The binder, an antibody Fv, covered a patch of helices and neighbouring loops on bacterial small ribosomal subunit protein uS9. The helices presented leucine, valine and proline side chains, with lysines and acidic residues nearby.

Target sequence: MTKTIEKESKNKEELINFKGKFIAAIGRRKTAGAQVRLYKNGAGIITINQQKISQYLPTDYLRAVVSQPLKLTGHLKDLDFSIVAKGSGKKSQAEAMRHGIARALILLDKELKPVFKPKGWLTRDSRKKERKKPGLKKARRAPQWAKR

Starting Fv: VH: DVQLQESGPSLVKPSQTLSLTCSVTGDSEKVNVLSWIRKFPGNRLEYMGYVNRGGNTEYNPSLKSRISITRDTSKNQYYLDLNSVTTEDTATYYCANDRSNYWGQGTLVTVSA VL: DIVLTQSPATLSVTPGNSVSLSCRASQSVGLTLHWYQQKSHESPRLLIKFARSRLSGIPSRFSGSGSGTDFTLSINSVETEDFGMYFCQQRSELPETFGGGTKLEIK

The two are predicted to dock like this:
């Protein structure tokens, strides 16, 4: 496959719809859900609902919440993420994404689990855990659920 | 395997720009992020900064006004420029990948009049 | 900047004996503390990542422990190839910083 500098630029546009193998994980916070796909050998790009993180999350605080697991483990600059977030407001979605990213990182490298455990980023949201969804069998309302 | 190798002048005069090259050979796809680290006389190590595959950089705040790290993807080369050097910039300079499991051999740069 | 203080500065040991090298951080770094070995005329070599996780290819006599501010690198039954400098590094906060090193030398 022939690659050029021009194709690298077009690959950034194609990274919004990344191709190849990925590590999948699900994050949750209250009623918010996040379907996380982790791609190795990335350029540090995070997309959320097919938008750049800077477009989807308007504040530095929310962007920082999503990036925390990557920054703490030195993965902010070498992985790409494609995330489908749904439910609740942007704050709960950002926390759901943080949960999913942390779980994906542990699948990438199990030695990261002790780094995240003290932060509480690996536990299910206890408030969401108790919530019963009326009329749904084991289903979630996340787009990830519909894609399965 | 990946091999990293630093190159550049071994002697630089004060107020000039120190320019070094890191050449990556072998399995270059394993180097997503390239960092520069230096070791001063007396065994003190200092992290200088990095450049990633997308060209993004982050620098040690103490060097931010003087440092530039760049890359040339066609040559698998990475560059360090440190402006306005003084004798306190005398050190052995290393390039390393982000995981720091591949390091260059280091190059001693002396800043002297 | 987070200051990492390594002690002792020099540690003399007879091969076959075990040693512990200390690294103390000026503020908590959680588990984001890494250990390197540097022998004379060589580049640093990463031994332990995230305080406790030994890299592939590193002999099992090396182990790391600790969290927060106090960390230890242990070498069980030191071998002649182990002599050299040992550095700790934190990556919890920018700038990343290194300790001043411990020299492990033959007694």
């Amino acid at each position: 496959m022939t690659k050029t500098i021009e194709k690298e630029s077009k690959n950034k546009e194609e990274l919004i719809n990344f191709k190849g193998k990925f590590i999948a994980a699900i994050g949750r916070r209250k009623t918010a859900g996040a379907q996380v796909r982790l791609y190795k050998n990335g350029a540090g790009i995070i997309t959320i609902n097919q938008q750049k993180i800077s477009q989807y999350l308007p504040t530095d605080y929310l962007r920082a919440v999503v990036s925390q697991p990557l920054k703490l483990t030195g993965h902010l600059k070498d992985l790409d993420f494609s995330i489908v977030a749904k439910g609740s407001g942007k704050k709960s979605q950002a926390e759901a994404m943080r949960h999913g990213i942390a779980r994906a990182l542990i699948l990438l490298d199990k030695e990261l689990k002790p780094v995240f455990k003290p932060k509480g980023w690996l536990t299910r949201d206890s408030r969401k855990k108790e919530r019963k969804k009326p009329g749904l069998k084991k289903a979630r309302r996340a787009p990830q659920w519909a894609k399965r | 395997d990946v091999q990293l190798q630093e190159s550049g002048p071994s002697l630089v005069k004060p107020s000039q720009t120190l320019s070094l090259t890191c050449s990556v050979t072998g399995d270059s796809e394993k180097v997503n992020v390239l960092s520069w680290i230096r070791k001063f006389p007396g065994n003190r190590l200092e992290y200088m900064g990095y450049v990633n595959r997308g060209g993004n950089t982050e620098y040690n705040p103490s060097l931010k006004s003087r440092i530039s790290i760049t890359r040339d993807t066609s040559k698998n080369q990475y560059y360090l420029d440190l402006n306005s050097v003084t004798t306190e910039d005398t050190a052995t300079y290393y390039c390393a990948n982000d995981r720091s499991n591949y390091w260059g051999q280091g190059t001693l740069v002396t800043v002297s009049a | 900047d987070i200051v990492l203080t390594q002690s002792p500065a020099t540690l003399s040991v007879t091969p076959g004996n075990s040693v512990s090298l200390s690294c103390r951080a000026s503020q908590s770094v959680g588990l984001t503390l890494h250990w390197y070995q540097q022998k004379s005329h060589e580049s640093p070599r990463l031994l332990i990542k995230f305080a406790r996780s030994r890299l592939s290819g590193i002999p099992s006599r090396f182990s790391g422990s600790g969290s927060g501010t106090d960390f230890t690198l242990s070498i069980n039954s030191v071998e002649t190839e182990d002599f050299g400098m040992y550095f700790c590094q934190q990556r919890s906060e920018l700038p990343e910083t290194f300790g001043g090193g411990t020299k492990l030398e033959i007694k």

Numbering is sequential along each chain; binder residues are marked VH or VL, and unmarked residues are the target's. Every structure was modelled, and every verdict on binding is a prediction from that model rather than a measurement.

At the start, VH Val33, VH Tyr50, VH Asn52 and VH Asp98 surrounded the target's Lys77, while VH Asn32 and VH Arg99 met Asp78. VL Leu31 lay against Pro114 and Val115, and VL Phe50 against Thr73, Leu112 and Val115. This design was the first incumbent, the best so far on which each candidate was built.

## Candidate 1: VH 52 and VH 99

VH Asn52 to Arg was combined with VH Arg99 to Lys. By the model's reckoning, the variant was a far weaker binder than the incumbent. The asparagine had hydrogen-bonded to the backbone of Ala43 and Lys77, while VH Arg99 had made a hydrogen bond to His75 and a salt bridge with Asp78. The variant could not be placed reliably on the target. A long arginine may be unable to reproduce asparagine's close backbone bonds, but either edit could have been responsible. Both were dropped.

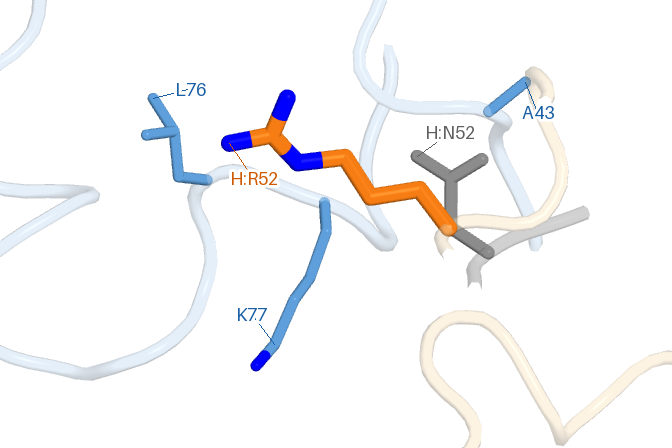
VH Asn52 to Arg, laid onto the earlier pose near Ala43, Leu76 and Lys77, with the old side chain gray, the new one orange and target residues blue. These views use one predicted model apiece and draw its polar contacts as dashes; the description keeps to bonds found in a majority of the models.

## Candidate 2: VL 49

With the framework edit VL Lys49 to Arg, the predicted grip on the target was tighter than before. Arginine preserved the lysine's salt bridge with Asp109 and also rested against Glu111. Its broad, flat guanidinium group probably spans this acidic pair better than lysine's compact amine. The candidate became the incumbent.

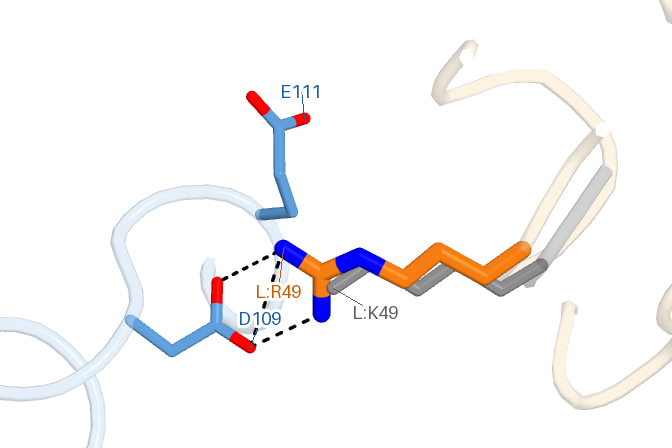
VL Lys49 to Arg, with the target's Asp109 and Glu111.

## Candidate 3: VL 53 and VL 92

Calculations indicated that VL Ser53 to Ala and VL Ser92 to Ile together favored complex formation. Alanine gave up the serine's hydrogen bond to Glu111 but stayed in contact with that residue. At VL 92, where serine had only grazed Leu72, isoleucine packed against it. The new hydrophobic contact plausibly outweighed the lost bond, although neither edit was tested alone. Both were carried forward.

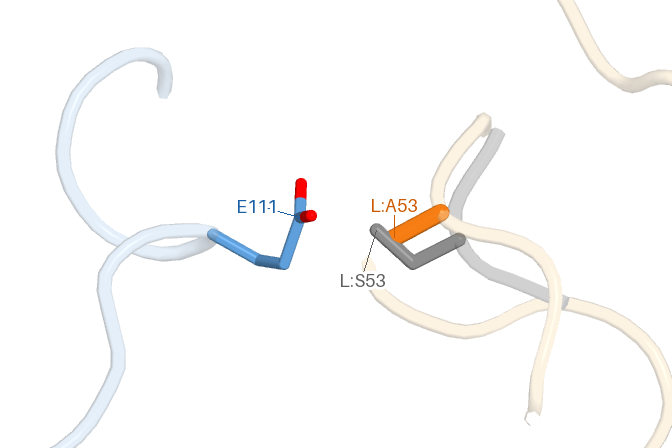
VL Ser53 to Ala beside the target's Glu111.

## Candidate 4: VL 28

VL Ser28 to Trp gave, in the model's estimate, about as good a binder as the incumbent. The serine had made no lasting contact, whereas tryptophan reached Leu72 and Lys119. These added contacts brought no clear benefit, and the structure did not reveal why. The serine stayed.

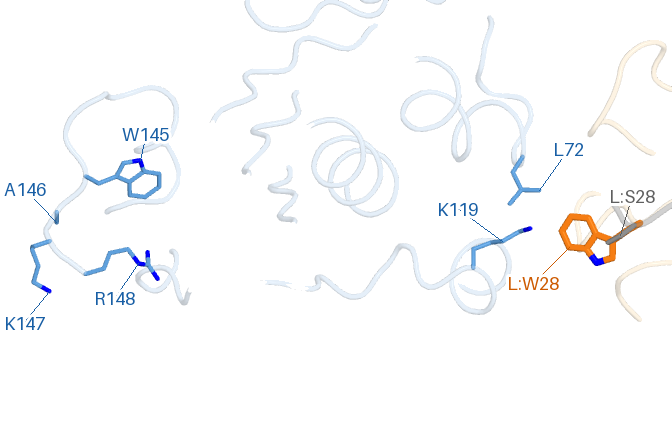
VL Ser28 to Trp among target residues including Leu72, Lys119 and Trp145.

## Candidate 5: VH 55 and VL 92

After VH Gly55 to Met and VL Ile92 to Asp, the computed grip was looser. VH 55 did not engage the target with either residue, while the aspartate lost isoleucine's packing on Leu72. Elsewhere, VH Asn32 gained contact with Asp78, and VL Arg91 no longer sat near the like-charged Lys77. A carboxylate is a poor partner for leucine, making VL 92 the likelier cause, though the pairing left this unproven. Neither edit was kept.

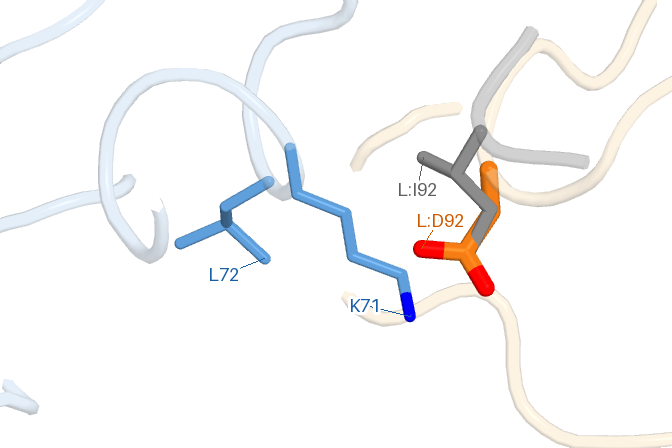
VL Ile92 to Asp near the target's Lys71 and Leu72.

## Candidate 6: VL 30 and VL 31

VL Gly30 to Ser with VL Leu31 to Met was calculated to favor the complex. Serine brushed Leu72 and Lys119, where glycine had had no steady partner. Methionine kept the leucine's contact with Pro114 but not with Val115, and the Fv shifted on the target. The contacts alone did not explain the gain, which may have come from the new seating. Both edits entered the incumbent.

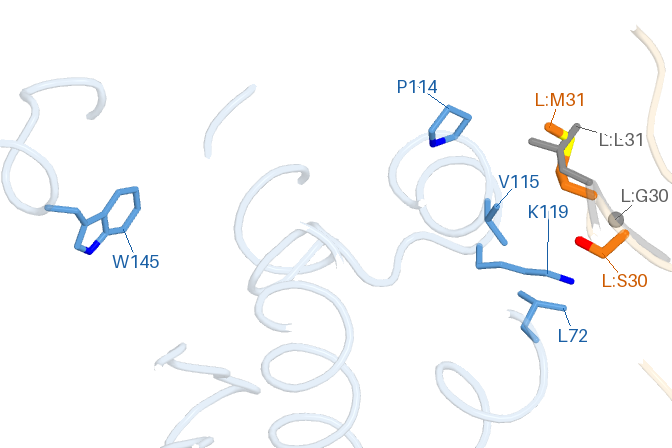
VL Leu31 to Met and VL Gly30 to Ser, with Leu72, Pro114, Val115 and Lys119.

## Candidate 7: VH 32 and VH 58

VH Asn32 to Ser and VH Glu58 to Asp produced a binder that the model judged roughly equal to the incumbent. The asparagine had touched Asn41 and hydrogen-bonded to the backbone of Gly42 and Asp78. Serine lacked those bonds but lay against Asn41 and Asp78, and VH Arg53 gained contact with Ala43, perhaps compensating. Neither acid at VH 58 held a contact with the target. The incumbent stood.

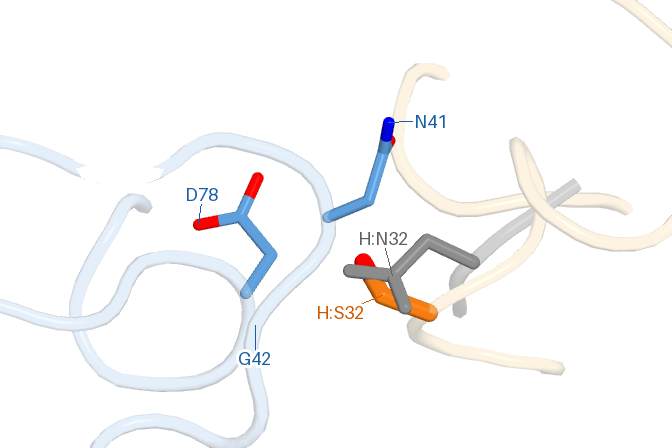
VH Asn32 to Ser, with the target's Asn41, Gly42 and Asp78.

## Candidate 8: VH 54

VH Gly54 to Phe left the predicted grip far looser than before. Glycine had barely reached Ala43, and the ring now packed on both Gly42 and Ala43. However, VH Asn52 lost its hydrogen bonds to the backbone of Ala43 and Lys77, and VH Arg53 lost contact with Gly42. Bulk here seemingly kept the neighbouring residues from fitting closely against the target's loops. Glycine was retained.

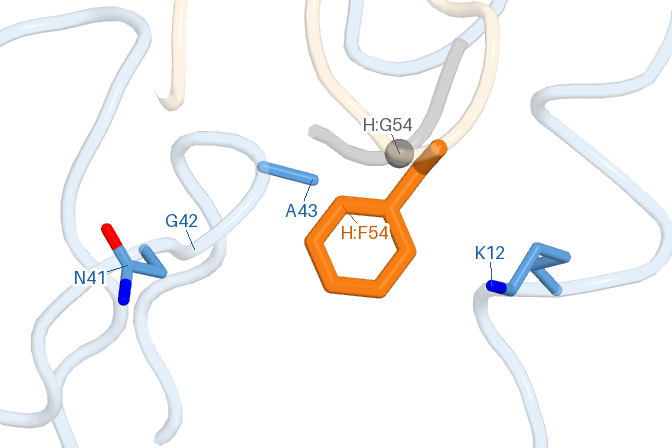
VH Gly54 to Phe near Asn41, Gly42 and Ala43, with the old binder laid onto the new pose.

## Candidate 9: VH 30

In the calculations, VH Lys30 to Asp was about neutral toward complex formation. Neither side chain made a steady contact with the target, which probably explains why a charge reversal mattered so little. The salt bridge from VH Asp98 to Lys77 disappeared without evident cost. The edit was not adopted.

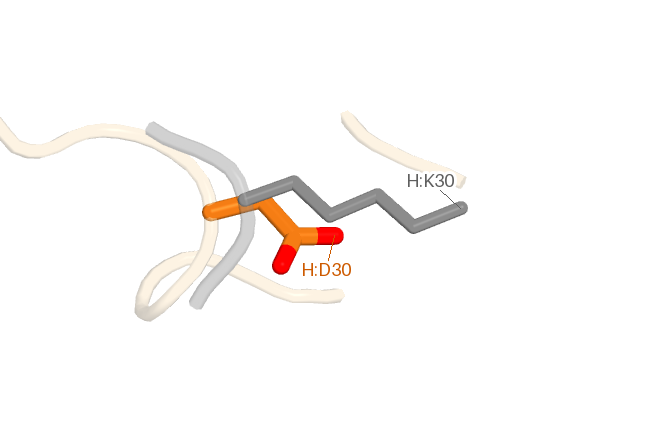
VH Lys30 to Asp, with no target residue close enough to draw.

## Candidate 10: VL 31 and VL 49

VL Met31 to Ser plus VL Arg49 to His made a weaker binder than the incumbent, according to the model. Serine no longer reached Pro114. Histidine, shorter than arginine and mostly uncharged, hydrogen-bonded to Glu111 but lost the salt bridge with Asp109. Lys71 picked up packing from VL Ile92 and a salt bridge from VL Glu93, apparently too little to compensate. The cost could not be divided between the edits, and both were discarded.

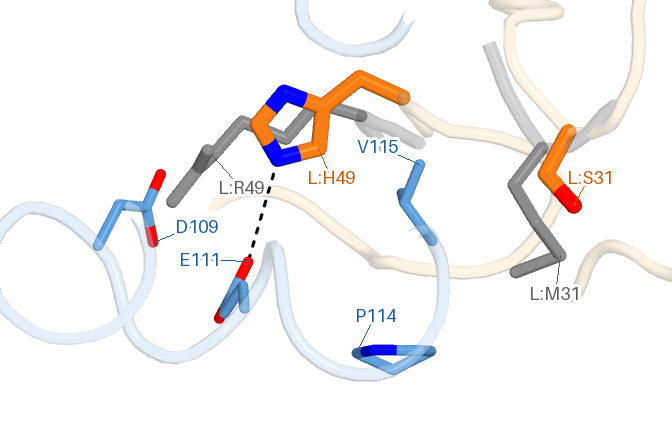
VL Arg49 to His and VL Met31 to Ser, with Asp109, Glu111, Pro114 and Val115.

## Candidate 11: VH 29 and VL 50

With VH Glu29 to Lys and VL Phe50 to His, the modelled hold on the target loosened. VH 29 only skimmed Asn41, before and after. Histidine maintained the phenylalanine's contacts with Thr73 and Leu112 but lost Val115. A smaller, more polar ring probably suits this hydrophobic patch less well, although the charge reversal may have contributed. The incumbent was unchanged.

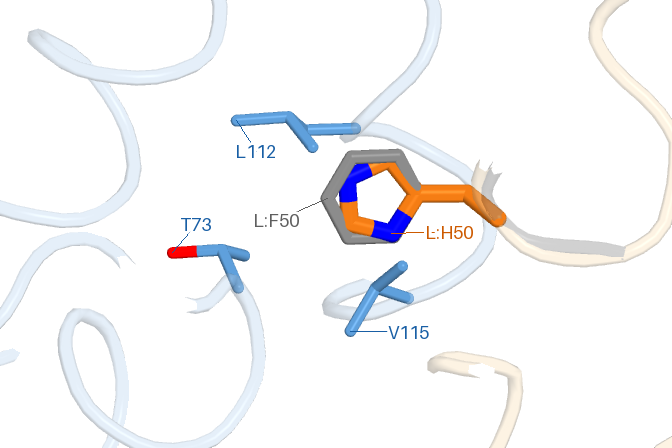
VL Phe50 to His by Thr73, Leu112 and Val115, with the old binder laid onto the new pose.

## Candidate 12: VH 53 and VL 50

VH Arg53 to Thr and VL Phe50 to Thr were computed to disfavor the complex strongly. The arginine had hydrogen-bonded to the backbone of Asn41 and leaned on Gly42, while the phenylalanine had covered Thr73, Leu112 and Val115. No dependable binding arrangement emerged for the variant. Threonine is much shorter than either residue, so two separate footholds may have gone at once. Neither edit went forward.

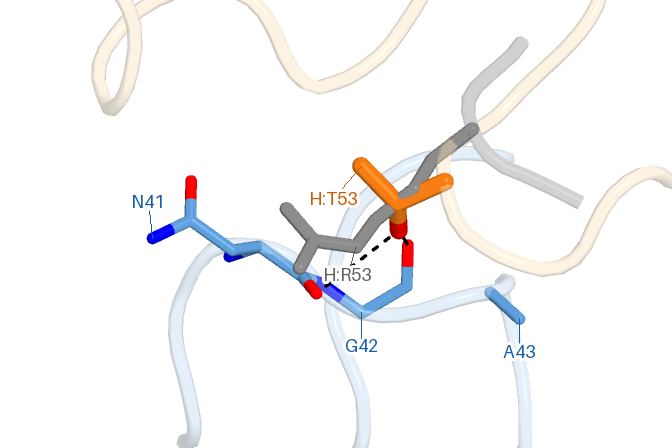
VH Arg53 to Thr, with the target's Asn41, Gly42 and Ala43.

## Candidate 13: VH 54 and VL 30

Combining VH Gly54 to Arg with VL Ser30 to Asn gave a binder predicted to be weaker than the incumbent. Both positions went from glancing contact to packing, arginine against Ala43 and Ile45 and asparagine against Leu72. VH Asp98 lost its salt bridge with Lys77, but candidate 9 had tolerated that. As in candidate 8, a large side chain at VH 54 was the plausible culprit, though here it was not isolated. Both edits were set aside.

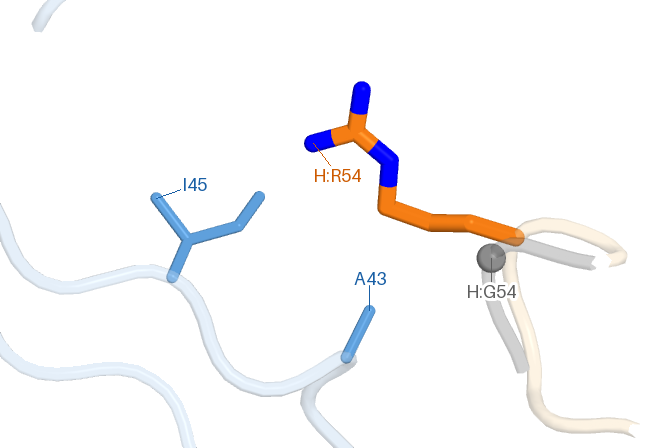
VH Gly54 to Arg beside the target's Ala43 and Ile45.

## Candidate 14: VH 33

The VH Val33 to Leu variant was expected to grip more loosely than the incumbent. Valine had touched both Lys77 and Asp78, whereas leucine touched only Lys77. VH Arg53 also parted from Gly42, and the VH Asp98 salt bridge was lost. The site appeared to suit a compact, beta-branched residue, with the longer leucine unsettling its neighbours. Valine remained.

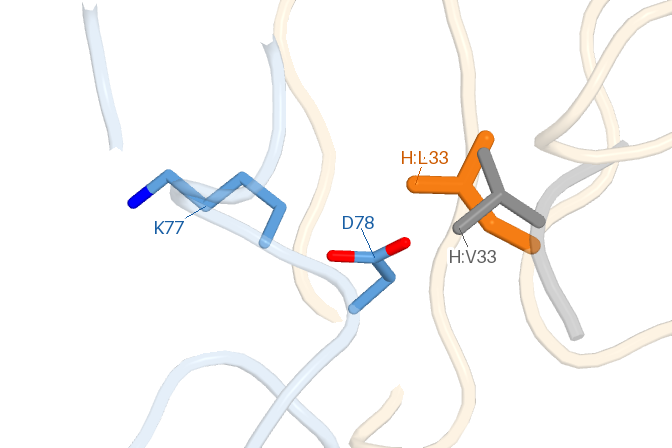
VH Val33 to Leu, with the target's Lys77 and Asp78.

## Candidate 15: VL 96

Calculations indicated that VL Glu96 to Arg greatly disfavored complex formation. Glutamate had formed a salt bridge with Lys77; arginine found no stable partner, and the Fv moved. VH Asn32 lost its backbone bonds to Gly42 and Asp78, and VH Val33 came off Lys77, although VH Asn52 gained a backbone bond to Gly42 and VH Asn56 met Ala43. Replacing the lysine's counter-charge with a like charge probably displaced the binder. The edit was rejected.

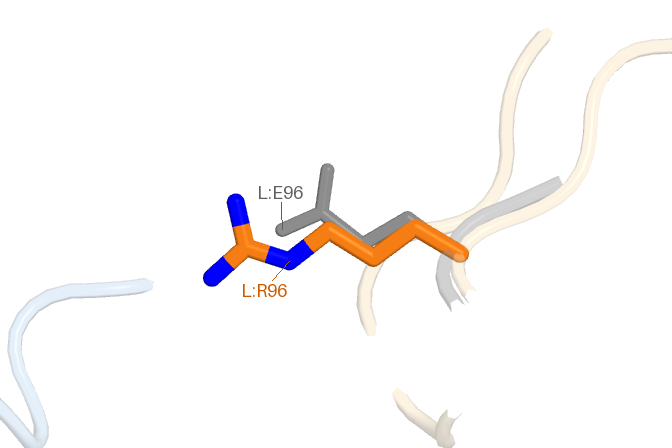
VL Glu96 to Arg, with the old binder laid onto the new pose and no target residue near enough to draw.

## Candidate 16: VL 32

VL Thr32 to Met yielded, by the model's account, a weaker binder than the incumbent. Threonine's hydrogen bond to the Leu72 backbone gave way to methionine packing on Leu72 and Thr73. The binder shifted, and VL Phe50 exchanged its contact with Thr73 for one with Glu111. The extra packing seemingly could not repay the lost hydroxyl and the disturbed ring. Threonine was kept.

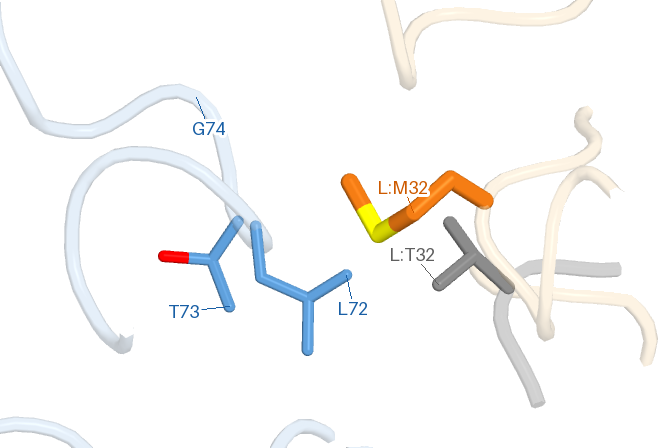
VL Thr32 to Met near the target's Leu72, Thr73 and Gly74.

## The resulting design

Candidate 6 was the best overall, carrying VL Gly30 to Ser, VL Leu31 to Met, VL Lys49 to Arg, VL Ser53 to Ala and VL Ser92 to Ile. It was predicted to bind far better than the start, with a confidently modelled interface.

Final Fv: VH: DVQLQESGPSLVKPSQTLSLTCSVTGDSEKVNVLSWIRKFPGNRLEYMGYVNRGGNTEYNPSLKSRISITRDTSKNQYYLDLNSVTTEDTATYYCANDRSNYWGQGTLVTVSA VL: DIVLTQSPATLSVTPGNSVSLSCRASQSVSMTLHWYQQKSHESPRLLIRFARARLSGIPSRFSGSGSGTDFTLSINSVETEDFGMYFCQQRIELPETFGGGTKLEIK

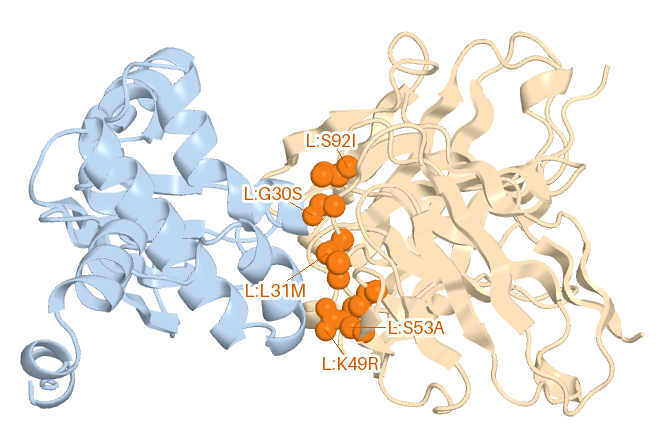
The final complex, with the target pale blue, the binder pale orange and side chains that differ from the start as orange spheres.

On the target's helical side, the predictions favored hydrophobic cover: VL Phe50 over Thr73, Leu112 and Val115, VL Ile92 on Leu72 and VL Met31 on Pro114, though all were tested only in paired edits. Single edits supported arginine at VL 49 beside Asp109 and Glu111, and a small hydrogen-bonding threonine at VL 32.

At Lys77 they favored an acidic VL Glu96 and a compact VH Val33, alongside the never-edited VH Tyr50; the VH Asp98 salt bridge seemed dispensable. Polar VH Asn52 and VH Arg53 held the loop backbone, as did VH Asn32, where serine was tolerated. The predictions argued against bulk in place of VH Gly54, positive charge at VL 96, longer side chains at VH 33 or VL 32, and polar replacements on the hydrophobic patch.